Researcher: The starting design is a 78-residue minibinder against an ABM domain-containing protein from Actinomycetes.

Target: MQPVTWINIFAVPADRAEEFSAIWHDLFAPHFSAKPGFVSYRMHRATSPDTRFRFVNVTLWESAEHIAAAHDERFRELVSRPELDGITAHPGIYEIISEG

Starting binder: MSMKEKLDEFEERLEEAVEKSKKGELTREELNELIEAYEELEEEYEEYKEKGGLSRKFEARLSYFETYIIVLEYELSQ

Structure prediction before any mutation:
């Protein structure tokens, strides 16, 4: 099986950046890190204060099936938290087409 | 049909598509129809919100559906 890159791009208002970052780190990171097939994550924050897409998370998984399985009932509970109201996520699967 | 019932109906279709995909039986046409249904469901949820309905649980379900659709698309393309 080929490893798979899952990239999620988050629209987060500037005044909620610290709250989102803490929630992702404290609740979502341990959730995904404990799942079969999880390899790594790199959470990025935009350096510009005037951005629509303030966070970008690049994760690597052993397979797409593992990604799907990690989005279980516990994930649905986490993503339904009121602290996440008004934040949108834009995920996708990406492949490397060049690197240096 | 209530927003919850629409989400429940879509979830049943999604589960069927996932099972067909596991058997190598999901066709491109079936996946395209599922994606169209999801897009219609998203539009219906936007109308639900415009009428004063807001549900974190419904948004969580939509995120869940989107994730599985992305995975189905990837797997069909392999």
């Amino acid at each position: 099986m080929q490893p798979v890159t899952w990239i999620n791009i988050f629209a987060v208002p500037a005044d909620r950046a610290e709250e989102f970052s803490a929630i992702w780190h404290d609740l979502f990171a341990p959730h995904f890190s404990a799942k079969p097939g999880f390899v790594s994550y790199r959470m990025h924050r935009a350096t510009s204060p005037d951005t629509r897409f303030r966070f970008v998370n690049v994760t690597l998984w052993e397979s797409a099936e593992h990604i799907a399985a990690a989005h279980d009932e516990r994930f649905r509970e986490l993503v339904s938290r009121p602290e996440l109201d008004g934040i949108t996520a834009h995920p996708g699967i990406y492949e490397i087409i060049s690197e240096g | 049909m209530s927003m919850k019932e629409k989400l429940d109906e879509f979830e049943e279709r999604l589960e069927e598509a996932v099972e067909k995909s596991k058997k190598g039986e999901l066709t491109r046409e079936e996946l395209n129809e599922l994606i169209e249904a999801y897009e219609e469901l998203e539009e219906e949820y936007e109308e639900y919100k415009e009428k004063g309905g807001l549900s974190r649980k419904f948004e969580a379900r939509l995120s869940y559906f989107e994730t599985y659709i992305i995975v189905l698309e990837y797997e069909l393309s392999q």

How does it sit?

Modeller: Its third helix makes most of the interface. At one end, binder Arg56 forms a salt bridge with target Asp85. Midway, binder Tyr64 and Thr67 meet target His71. Further along, binder Ile70, Val71 and Tyr74 cover a nonpolar target patch that includes Val4, Trp6, Ala64 and Ile93. From the first helix, binder Glu11 pairs with target Arg76. These structures, and every verdict on binding, are computed rather than measured.

Researcher: What do the binder replacements R56Q, E66F and V71L do?

Modeller: They are predicted to impair binding severely. Glutamine lacks the charge that paired with target Asp85, but no reliable pose emerges, so the cause is uncertain.

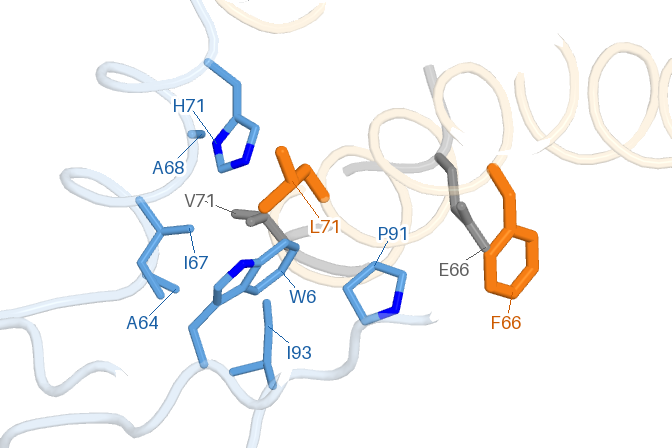
V71L and E66F near target Ala64, Ala68 and Pro91, with old side chains gray, new ones orange and target residues blue. The close-ups each come from a single predicted structure, whose polar contacts are dashed; the text follows the consensus of the predictions, so the two can differ.

Researcher: And S63A with Y74K?

Modeller: That design scores far below the start. Binder Ser63 only grazed target Phe75, whereas binder Tyr74 covered nonpolar surface that probably suits lysine poorly. The new contacts cannot be placed with confidence.

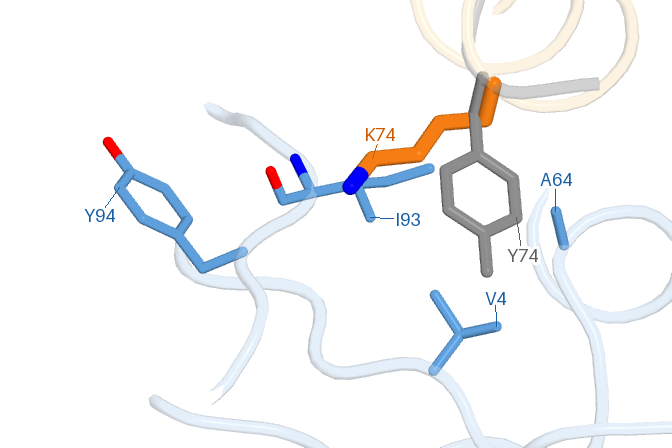
Y74K laid onto the earlier pose, beside target Val4, Ala64 and Ile93.

Researcher: What about A60G and E75L?

Modeller: The pair is predicted to improve binding and becomes the current lead. Glycine mostly gives up alanine's contact with target Arg76 and Ser80, while nearby binder Arg56 gains hydrogen bonds to target Val79 and Ser80. Leucine rests against target Ala64 and Glu65, which glutamate hardly reached, and may also relieve charge repulsion. Either replacement could be responsible.

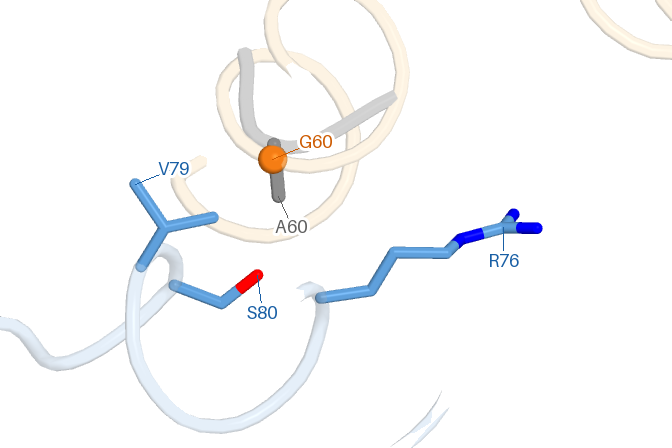
A60G beside target Arg76, Val79 and Ser80.

Researcher: On that lead, G60M, R61T and V71E?

Modeller: This design is predicted to bind far worse. Methionine reaches target Ile87, threonine has no steady partner, and the binder shifts, losing its salt bridge to target Arg76. Glutamate hydrogen-bonds to target His71, but a charge in valine's nonpolar site is probably costly.

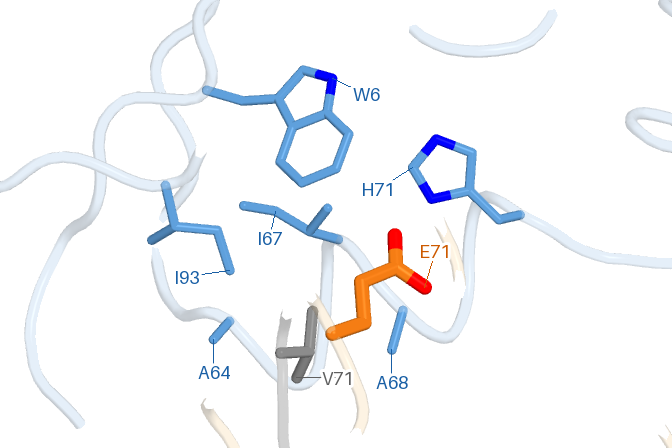
V71E among target Trp6, Ala68 and His71.

Researcher: How do Y64F and T67I fare?

Modeller: They score below the current lead. Phenylalanine keeps tyrosine's partners, and isoleucine adds target Phe75 to threonine's. Binder Ser63 loses that same residue, so the extra bulk may just displace a neighbour.

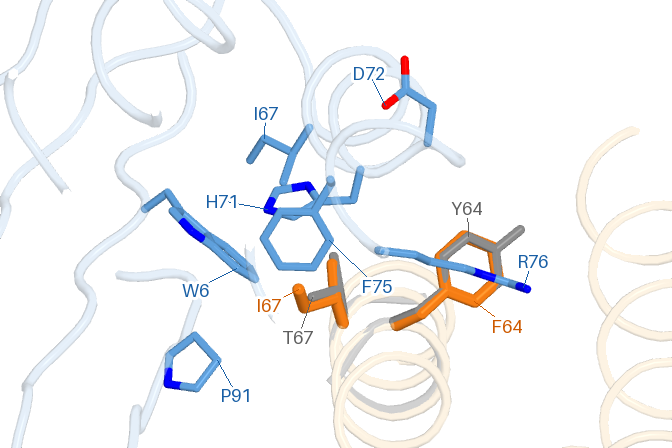
T67I and Y64F near target Trp6, His71, Phe75 and Arg76.

Researcher: E11Y with Y74V?

Modeller: Together they are predicted to be very harmful, and no dependable pose remains. Losing the charge facing target Arg76, or the ring over target Val4 and Ile93, could explain it.

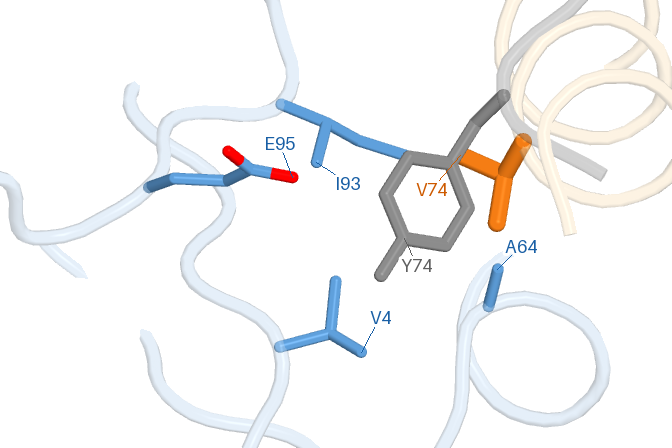
Y74V laid onto the earlier pose, near target Val4, Ala64 and Ile93.

Researcher: What happens with R56K, Y68F and I70V?

Modeller: The design is predicted to bind much worse. Lysine keeps the salt bridge but loses target Leu84 and the hydrogen bond to target Val79. Phenylalanine lacks the hydroxyl that bonded to target Ala68's backbone, and valine falls short of target Pro91. These small losses may add up.

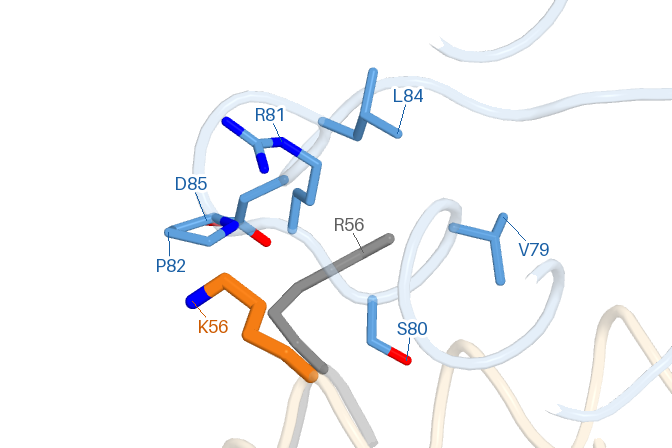
R56K beside target Val79, Leu84 and Asp85.

Researcher: And E11G with L75I?

Modeller: They are predicted to impair binding. Glycine removes the salt bridge to target Arg76. Isoleucine, branching nearer the backbone than leucine, keeps target Glu65 but misses Ala64.

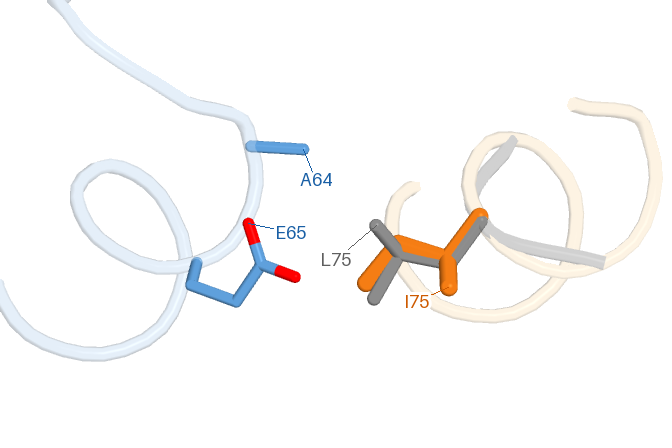
L75I beside target Ala64 and Glu65.

Researcher: R56M and L75H?

Modeller: This pair scores far below the current lead. Methionine still lies along the target's loop, without arginine's salt bridge or its hydrogen bond to target Val79. Histidine gains a hydrogen bond to target Glu65 but loses leucine's contact with target Ala64.

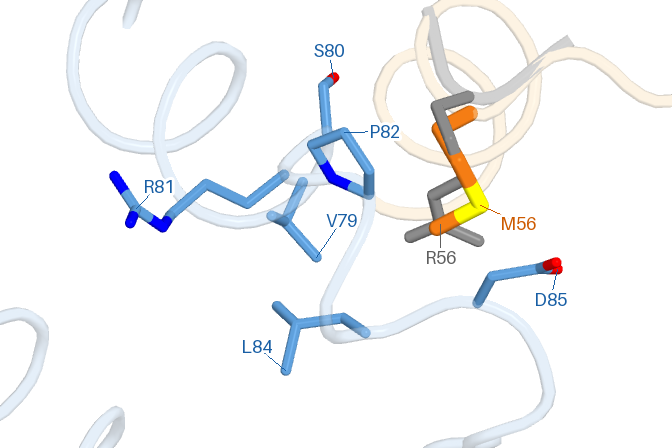
R56M near target Val79, Ser80 and Asp85.

Researcher: What of S63I and T67A?

Modeller: They are predicted to be helpful, and both are carried forward. Isoleucine meets target Phe75 and Val79, as serine does in the previous lead, but plausibly suits these oily side chains better. Alanine keeps threonine's contacts with target Trp6 and His71, and binder Tyr68 now also leans on that histidine. The two contributions cannot be separated.

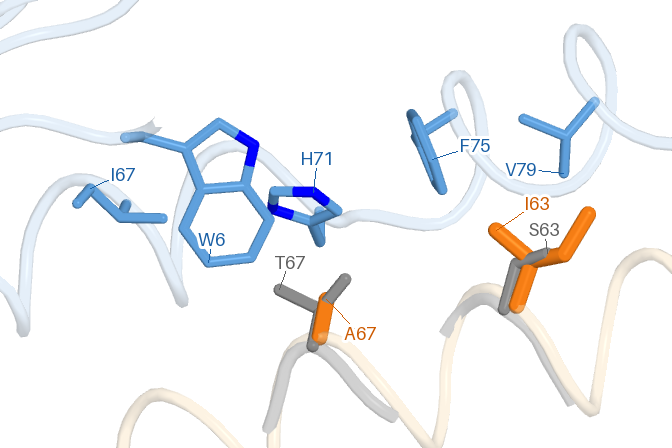
T67A and S63I near target Trp6, His71, Phe75 and Val79.

Researcher: How about E66I, A67E and L75E?

Modeller: These are predicted to impair binding greatly. Isoleucine lets go of target Pro91, and binder Glu75 only brushes leucine's former partners. Binder Glu67 hydrogen-bonds to target His71 but brings charge against target Trp6 and Pro91, probably a poor trade.

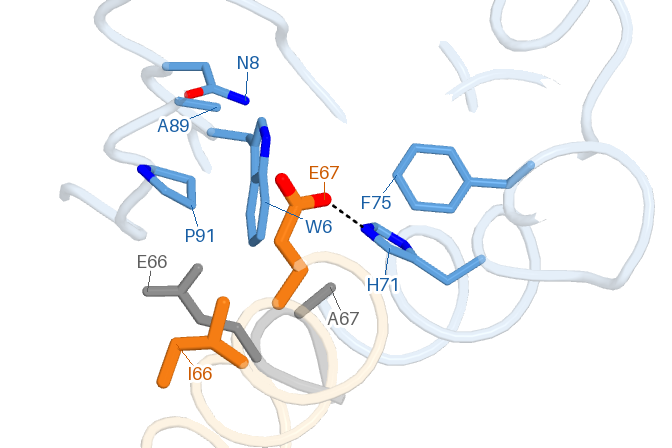
A67E and E66I near target Trp6, His71 and Pro91.

Researcher: Y64K, E66D and V71G?

Modeller: The design scores far below the current lead, and all three positions shed contact. Lysine keeps target His71 but loses Asp72 and Arg76, while aspartate scarcely reaches target Pro91. Glycine leaves valine's site nearly empty and may weaken the helix.

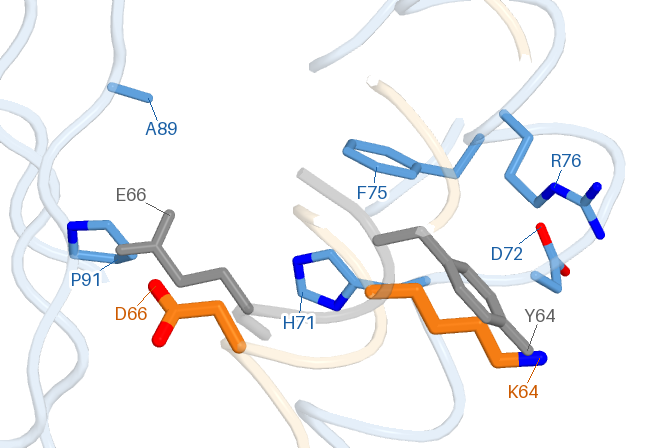
Y64K and E66D near target His71, Arg76 and Pro91.

Researcher: What do Y68Q, V71L and Y74F give?

Modeller: A design predicted to bind worse. Glutamine keeps the hydrogen bonds to the backbone of target Ala68 and His71 but loses the ring's packing. Leucine adds target Trp6 and phenylalanine adds target Glu95, yet binder Arg56 loses its salt bridge. New contacts need not mean a net gain.

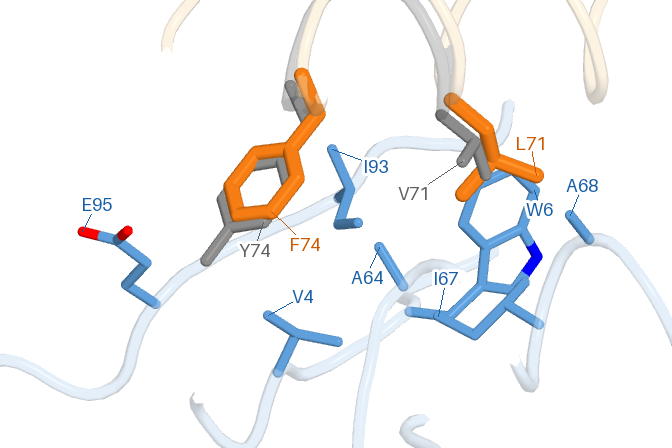
V71L and Y74F among target Val4, Trp6, Ile93 and Glu95.

Researcher: And Y64L, A67V and I70V?

Modeller: They are predicted to be harmless, scoring about level with the current lead, which stays. Leucine trades target Asp72 and Arg76 for Phe75, binder Val67 keeps alanine's partners, and binder Val70 loses target Pro91. Since I70V is tolerated here, R56K or Y68F may explain its earlier poor showing.

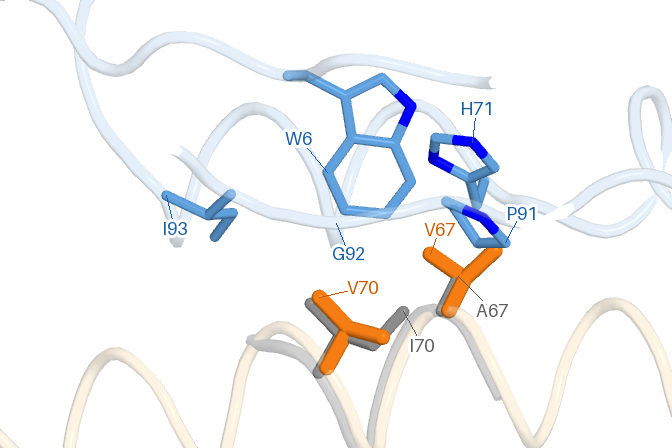
I70V and A67V near target Trp6, His71 and Pro91.

Researcher: A67M, Y74I and L75Y?

Modeller: That combination is predicted to be very harmful. Methionine might crowd target Trp6 and His71 where alanine fitted, and the ring over target Val4 is gone again. Without a trustworthy pose, this remains conjecture.

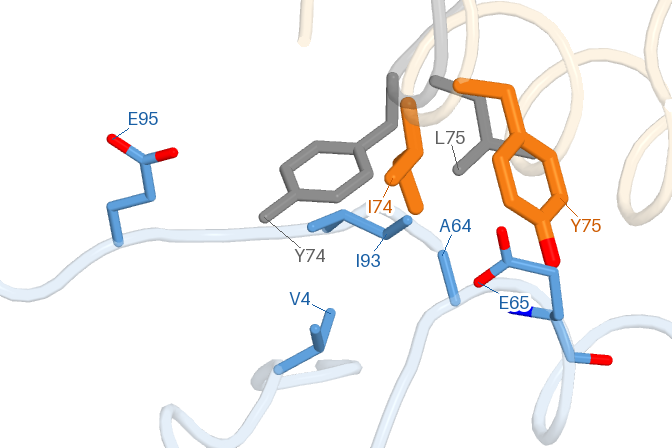
Y74I and L75Y laid onto the earlier pose, near target Val4, Ala64 and Glu65.

Researcher: What about L54K, R61M and Y68H?

Modeller: This design is predicted to bind better and becomes the current lead. Lysine forms a salt bridge with target Asp85, which leucine only skimmed, while binder Arg56 gives up that bridge and bonds to target Ile87's backbone. Methionine lies against target Arg76, presumably easing repulsion between two arginines. Histidine still touches target Ala68 and His71, hydrogen-bonding only to the latter's backbone. Better charge matching is plausible, though no replacement is isolated.

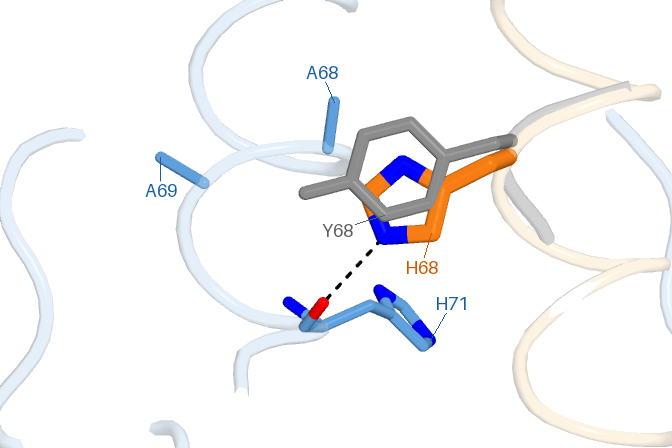
Y68H beside target Ala68, Ala69 and His71.

Researcher: And Y64I, H68T and I70F?

Modeller: They are predicted to impair binding sharply. Isoleucine exchanges target Asp72 for Phe75, and threonine holds none of histidine's contacts. Phenylalanine keeps target Trp6 and Pro91 but loses Gly92 and Ile93, suggesting a poorer fit.

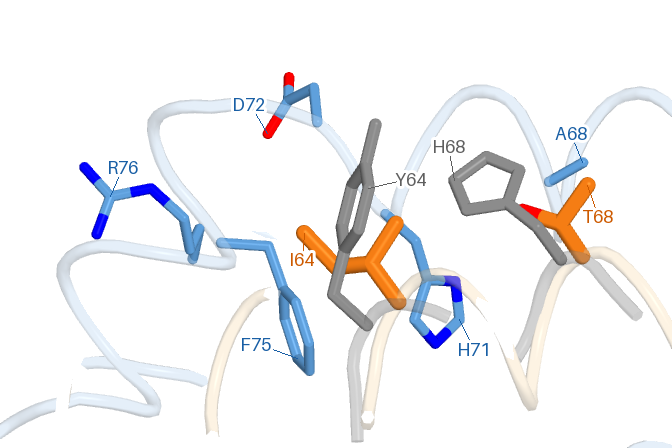
Y64I and H68T near target Ala68, His71 and Phe75.

Researcher: Which design is best overall?

Modeller: The one carrying L54K, A60G, R61M, S63I, T67A, Y68H and E75L. It is predicted to bind far better than the start, with a confidently modelled interface.

Final binder: MSMKEKLDEFEERLEEAVEKSKKGELTREELNELIEAYEELEEEYEEYKEKGGKSRKFEGMLIYFEAHIIVLEYLLSQ

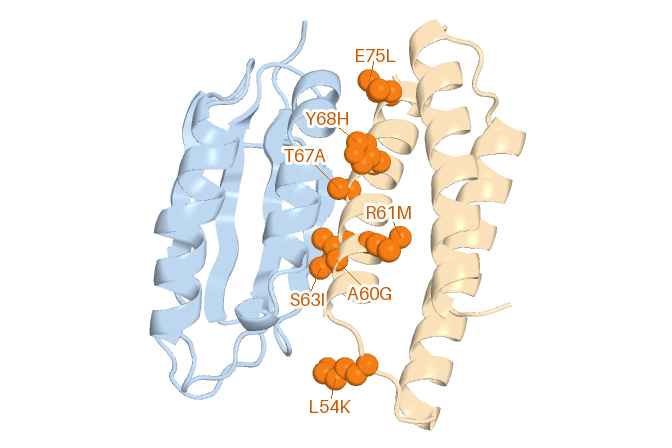
The final complex, with the target pale blue, the binder pale orange and side chains that differ from the start as orange spheres.

Researcher: What does this target want from a binder?

Modeller: The replacements came in groups, so preferences at single positions are inferences. The predictions favor a largely nonpolar helix face: binder Ile63 against target Phe75 and Val79, a small residue at binder 67 beside target Trp6, compact aliphatic side chains at binder 70 and 71, and binder Leu75 reaching target Ala64. They favor rings at binder 68, ideally hydrogen-bonding to the target backbone, and at binder 74, over target Val4 and Ile93. Binder 64 accepts tyrosine or leucine.

Around that face, they favor binder Arg56 bonding to the target's backbone, binder Lys54 opposite target Asp85, and binder Glu11 and an uncharged Met61 beside target Arg76. On the binder, they argue against replacing Arg56, putting charge at 67 or 71, adding much bulk at 67, or removing the ring at 74.